The surface this nanobody covers is a stretch of beta strands and adjoining loops on the single-stranded DNA-binding protein of Staphylococcus epidermidis, where aromatic and aliphatic side chains lie among charged ones. All structures and changes in binding described here are predicted, not measured.

Target sequence: MLNKIVIVGRMTKDAQIYEKEDNKIATFCVATERNYKDDNNEISTDYLLCKAFGKTATNIEKYTSQGTLVGITGQMRSRKYEKEGQTHFVTELYVETIKFMSPKNKNNETPSDNQFENNTYQPDDLEIIHI

Starting nanobody: QLQLQESGPGLVKPSETLSLTCTVSGGSIFEPYVAWGWIRQPPGKGLEWIGHILFIGNLYYNPSLENRVTISVDTSKNQFSLKLSSVTAADTAVYYCARDDINDPEKSHRGQGTLVTVSS

Residues are numbered sequentially along each chain, not by an antibody scheme. Every mutation is in the binder, and each candidate is built on and compared with the running best.

Tyr33Phe + Phe55Val + Asp101His is disfavored by the calculation. In CDR1, Tyr33 hydrogen-bonds to target Glu92 and the Cys50 backbone, which phenylalanine, lacking the hydroxyl, no longer does. The shorter Val55 in CDR2 loses target Cys29 and Leu49, while position 101 in CDR3 switches its hydrogen bond from target Tyr18 to Gln16. The missing hydroxyl is a plausible cause, though it is not tested alone.

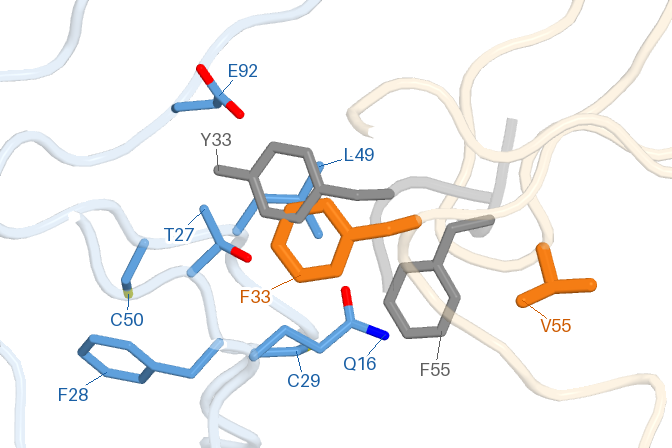
Tyr33Phe and Phe55Val near target Cys29, Leu49, Cys50 and Glu92, with old side chains gray, new ones orange and target residues blue. Here and below, any dashes link polar atoms that lie close in one sampled model; the text goes by what most predictions agree on, which may be fewer bonds.

Gly57Ile + Ser108Asp gives a large predicted gain. Neither original residue holds a steady contact. Now Ile57 in CDR2 rests against target Tyr47 and Leu49, and Asp108 in CDR3 takes over from binder Asp100 as the salt-bridge partner of target Lys83. Covering a hydrophobic patch and pairing a charge could both contribute, and the two mutations carry forward as the running best.

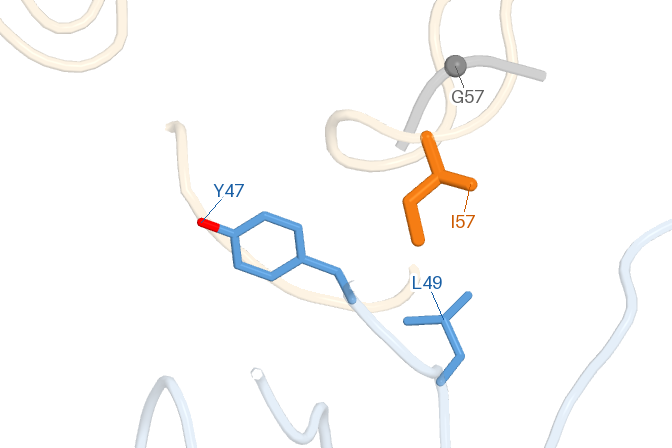
Gly57Ile beside target Tyr47 and Leu49.

With Phe55Val + Ile56Lys + Asp100Glu + Lys107Gly, computed binding hardly moves, so nothing is kept. Val55 gives up target Cys29 and Tyr47, and Gly107 drops a hydrogen bond to target Gln16, while Lys56 and Glu100 retain their predecessors' partners. Phe55 therefore looks dispensable, which strengthens the suspicion against Tyr33Phe earlier.

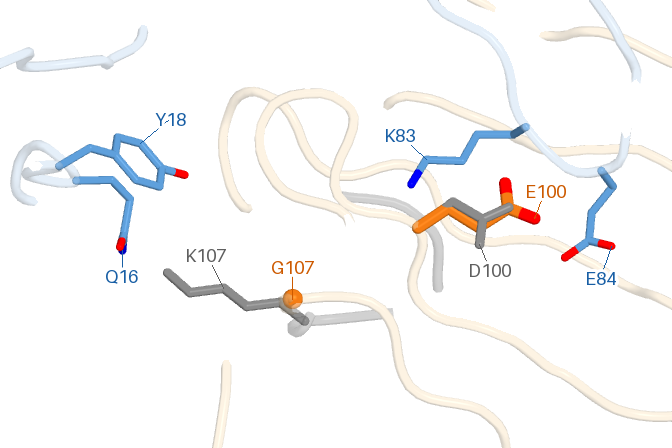
Asp100Glu and Lys107Gly with target Gln16, Tyr18, Lys83 and Glu84.

His52Asp + Asn103Glu + Asp108Asn is inferior by the score. Asp52 in CDR2 pairs with target Lys83 but leaves Tyr81, and neutral Asn108 loses its salt bridge. Glu103 in CDR3 bridges to target Lys51 and Arg79, yet also comes close to the target's negative Glu92. The new ion pairs apparently cannot pay for that repulsion and the lost contacts.

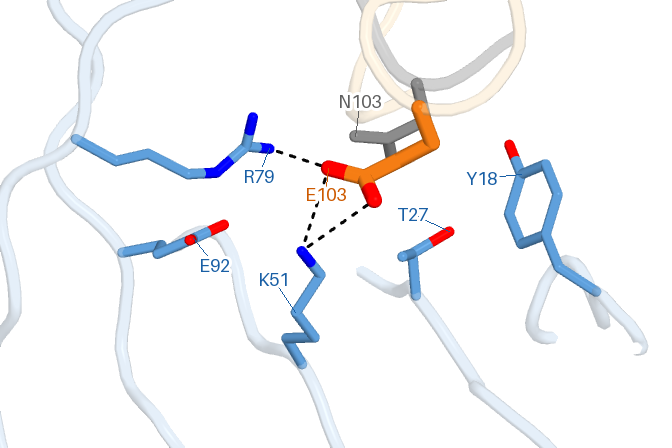
Asn103Glu among target Tyr18, Lys51, Arg79 and Glu92.

For Phe30Glu + His52Met + Phe55Leu + Ile57Phe, computed binding goes down sharply. Phe30 in CDR1 lies against target Thr12 and Tyr47, whereas glutamate only grazes Lys13. Met52 lacks the hydrogen bond to target Tyr81, and Phe57 keeps target Tyr47 but not Leu49, which binder Leu55 now touches. Replacing a packed ring with a charge at position 30 is a likely contributor.

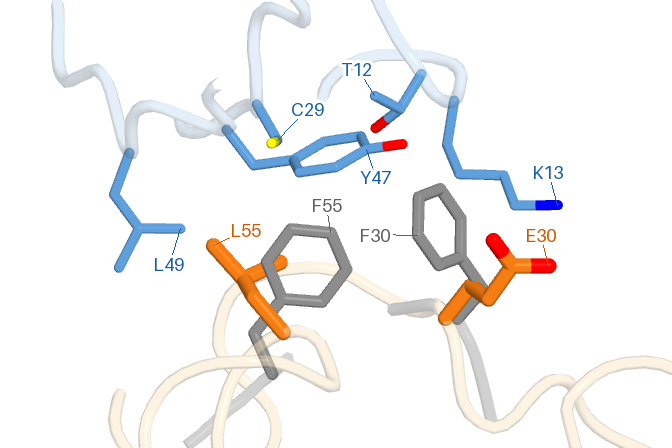
Phe55Leu and Phe30Glu with target Thr12, Lys13, Cys29, Tyr47 and Leu49.

Pro32Arg + Tyr60His + Ala98Arg + Asp100Gln is expected to be a much weaker binder. In the running best, Pro32 meets target Cys29, Tyr60 meets target His88 and Asp100 meets target Lys83. The mutant cannot be placed reliably on the target, so its contacts are unknown. Bulky arginines may sit badly on a surface already rich in lysine, but that is conjecture.

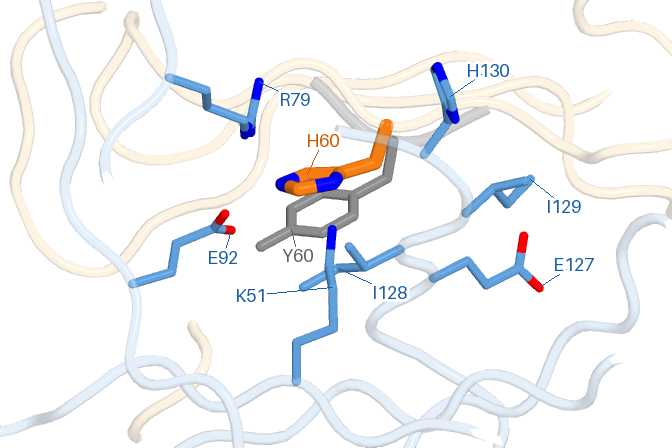
Tyr60His, with the old binder laid onto the new pose, near target Lys51, Arg79, Glu92 and His130.

Leu59Thr + Asp100Glu comes out about level by the score and is set aside. Position 59 in CDR2 has no lasting target contact either way. Glu100, like the aspartate, lies against target Lys83 with the like-charged Glu84 nearby, so the local chemistry changes little.

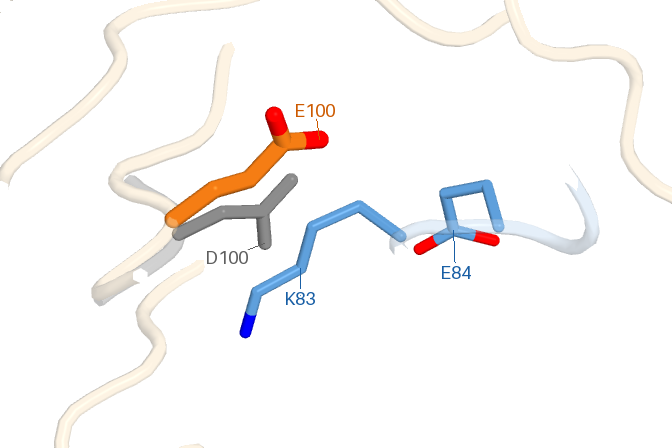
Asp100Glu beside target Lys83 and Glu84.

Ile56Phe + Asp100Glu + Asn103Asp brings a predicted loss. The larger Phe56 fails to keep isoleucine's contact with target Tyr47. Asp103 turns a hydrogen bond with target Arg79 into a salt bridge but comes away from Tyr18. Since Asp100Glu appears harmless elsewhere, the cost probably lies at 56 or 103.

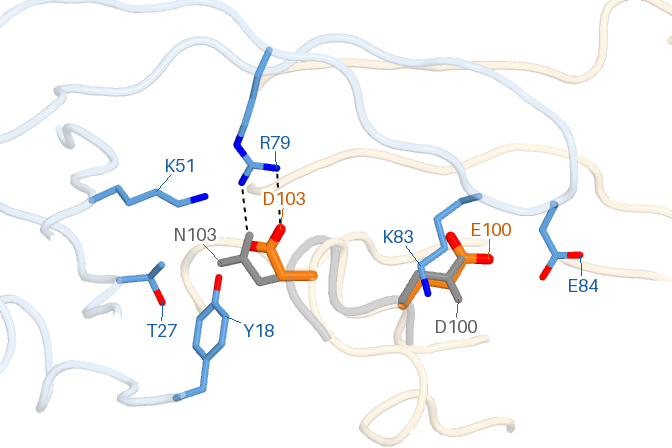
Asn103Asp and Asp100Glu with target Tyr18, Arg79, Lys83 and Glu84.

Ile29Val + Asp100Glu leaves computed binding essentially unchanged, and the running best stands. Neither residue at CDR1 position 29 engages the target, and Glu100 behaves as before. Binder Tyr60 slips off target His88, and binder Ile57 off Leu49, without evident cost.

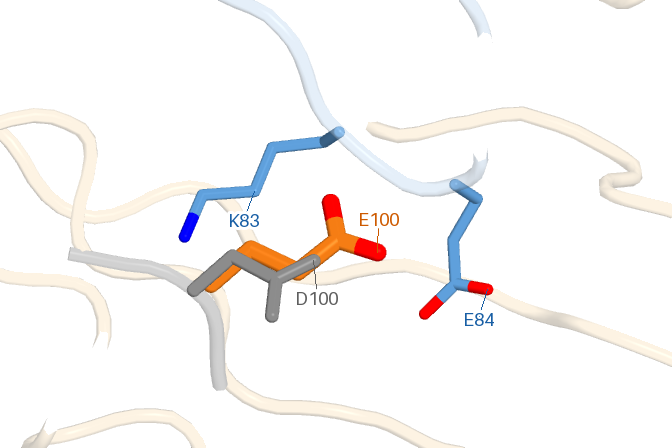
Asp100Glu with target Lys83 and Glu84.

Ile57Arg + Tyr60Val + Asn103Tyr is far inferior by the score. Arg57 holds target Tyr47 but loses Leu49, and Val60 only brushes target His88, with no hydrogen bond to the Phe89 backbone. Tyr103 adds hydrogen bonds to target Lys51 and Glu92, yet binder His52 leaves target Tyr81 and binder Ile56 leaves target Tyr47. A charge on the hydrophobic patch or a large ring at 103 may be disturbing the wider fit.

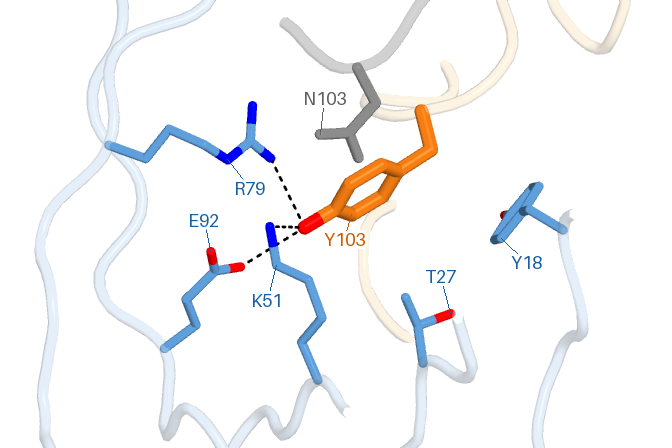
Asn103Tyr among target Tyr18, Thr27, Lys51, Arg79 and Glu92.

Glu31Thr + Ile56Lys + Leu59Thr + Asp100Glu is favored by the calculation and becomes the running best. Lys56 stays on target Tyr47, presumably through its aliphatic stem, and Glu100 keeps target Lys83 while no longer crowding Glu84. Binder Phe30 and Pro32 gain target Lys13, and binder Ile102 makes a backbone hydrogen bond to target Arg79. Neither threonine contacts the target steadily. Only Glu31Thr is absent from the earlier neutral candidates, so it may act indirectly, or the combination may be what matters.

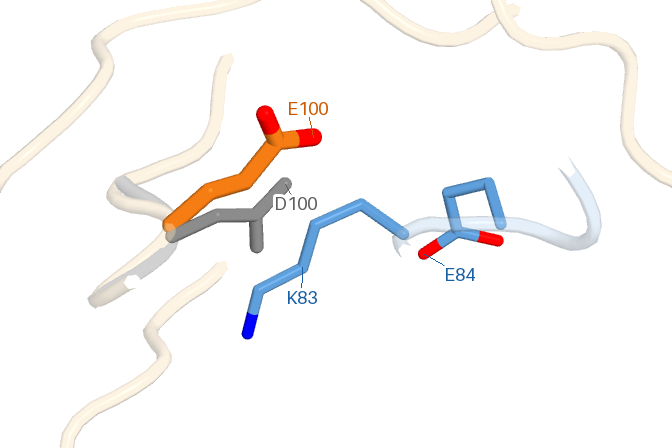
Asp100Glu next to target Lys83 and Glu84.

Lys56Val + Ile57Gly + Tyr60Asn + Glu100Asp roughly ties in the calculation and is not retained. Gly57 and Asn60 lose their target contacts, and Asp100 again sits near target Glu84. Val56, however, covers both target Tyr47 and Leu49, which may make up for the missing isoleucine next door.

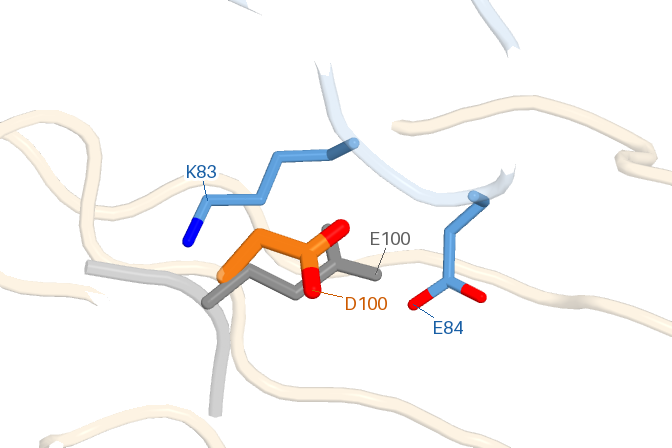
Glu100Asp with target Lys83 and Glu84.

Computed binding goes down with Ile102Leu + Lys107Ser. Leu102 keeps the same target partners, Arg79, Tyr81 and Val90, and Ser107 gives up only a faint touch on target Gln16, so the direct contacts do not explain the drop. Elsewhere, binder Asp101 loses its backbone hydrogen bond to target Lys83 and framework Ile39 leaves target Glu84, suggesting a small shift in how CDR3 sits.

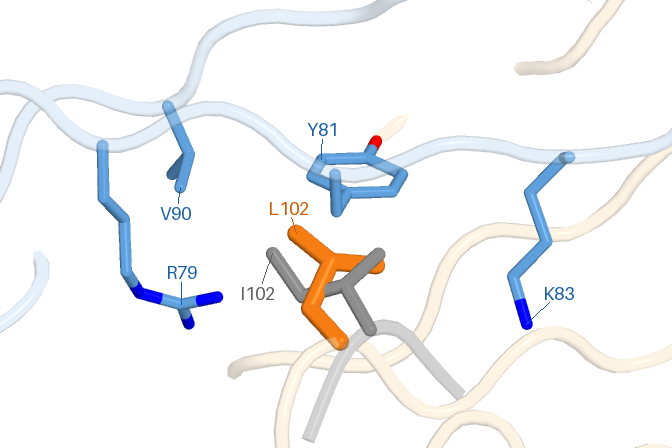
Ile102Leu with target Arg79, Tyr81, Lys83 and Val90.

Ile57Tyr + Asp101Trp + Ile102Phe + Asn103Val produces a large predicted loss. In the running best, Ile57 covers target Tyr47 and Leu49, while binder residues 101 to 103 hydrogen-bond to target Lys83 and Arg79 and rest on Tyr18, Tyr81 and Val90. No trustworthy complex emerges for the mutant. Three new aromatic side chains may be too much bulk, but none can be singled out.

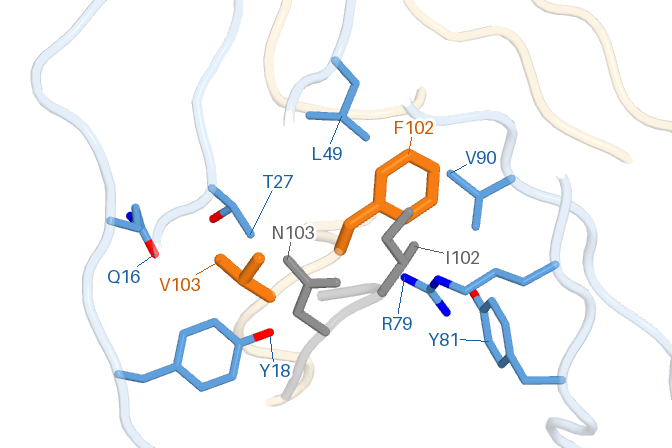
Ile102Phe and Asn103Val with target Tyr18, Arg79, Tyr81 and Val90.

Ile29Val + Asn58Ser + Tyr60Asp is slightly superior by the score, and all three mutations are kept. Positions 29 and 58 have no lasting target contact before or after. Asp60 merely grazes target His88 and gives up the hydrogen bond to Phe89. Binder Asp108 adds packing against target Lys83, while binder His52 loses target Tyr81. These contacts offer no clear reason for the small gain.

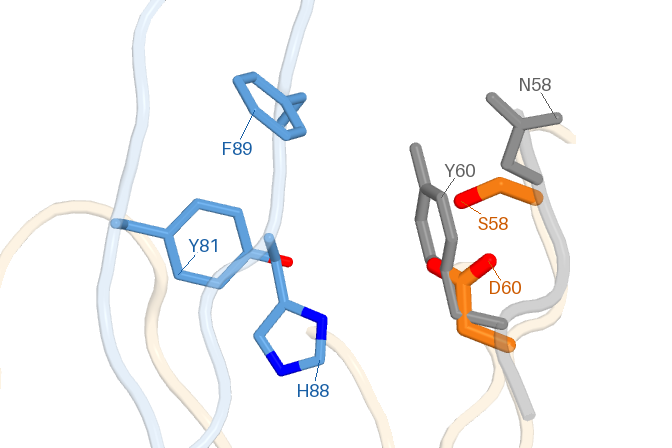
Tyr60Asp and Asn58Ser with target Tyr81, His88 and Phe89.

That candidate is the best overall, with a confidently modelled interface and a large predicted gain over the start. It carries Ile29Val + Glu31Thr + Ile56Lys + Gly57Ile + Asn58Ser + Leu59Thr + Tyr60Asp + Asp100Glu + Ser108Asp.

Final nanobody: QLQLQESGPGLVKPSETLSLTCTVSGGSVFTPYVAWGWIRQPPGKGLEWIGHILFKISTDYNPSLENRVTISVDTSKNQFSLKLSSVTAADTAVYYCAREDINDPEKDHRGQGTLVTVSS

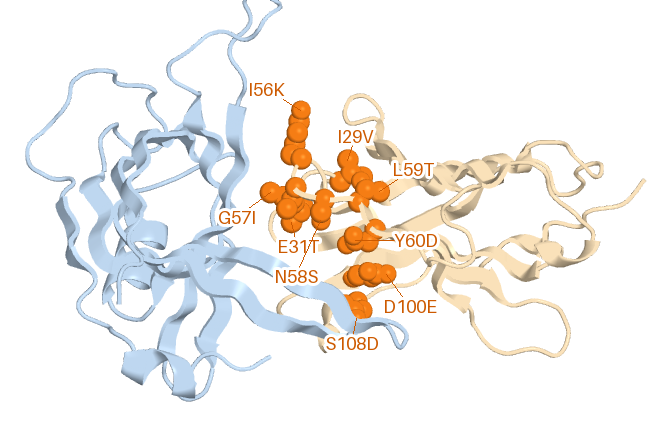
The final complex, with the target pale blue, the binder pale orange and side chains that differ from the start as orange spheres.

On this target, the predictions favor aliphatic cover for target Tyr47 and Leu49, from binder Ile57 or perhaps a valine at 56, along with acidic residues at binder 100 and 108 facing target Lys83. They also favor keeping binder Phe30 against target Thr12 and Tyr47, the binder's Tyr33 hydroxyl for target Cys50 and Glu92, isoleucine at 102 over target Tyr81 and Val90, and a small neutral amide at 103 beside target Arg79. Binder Phe55 and Tyr60 look replaceable. Candidates with a charge at 30 or 32, arginine at 57, an acid at 103, or aromatic rings at 56, 57 or 101 to 103 are all disfavored, even when they add salt bridges or hydrogen bonds. Because the mutations come in groups, each of these preferences remains an inference.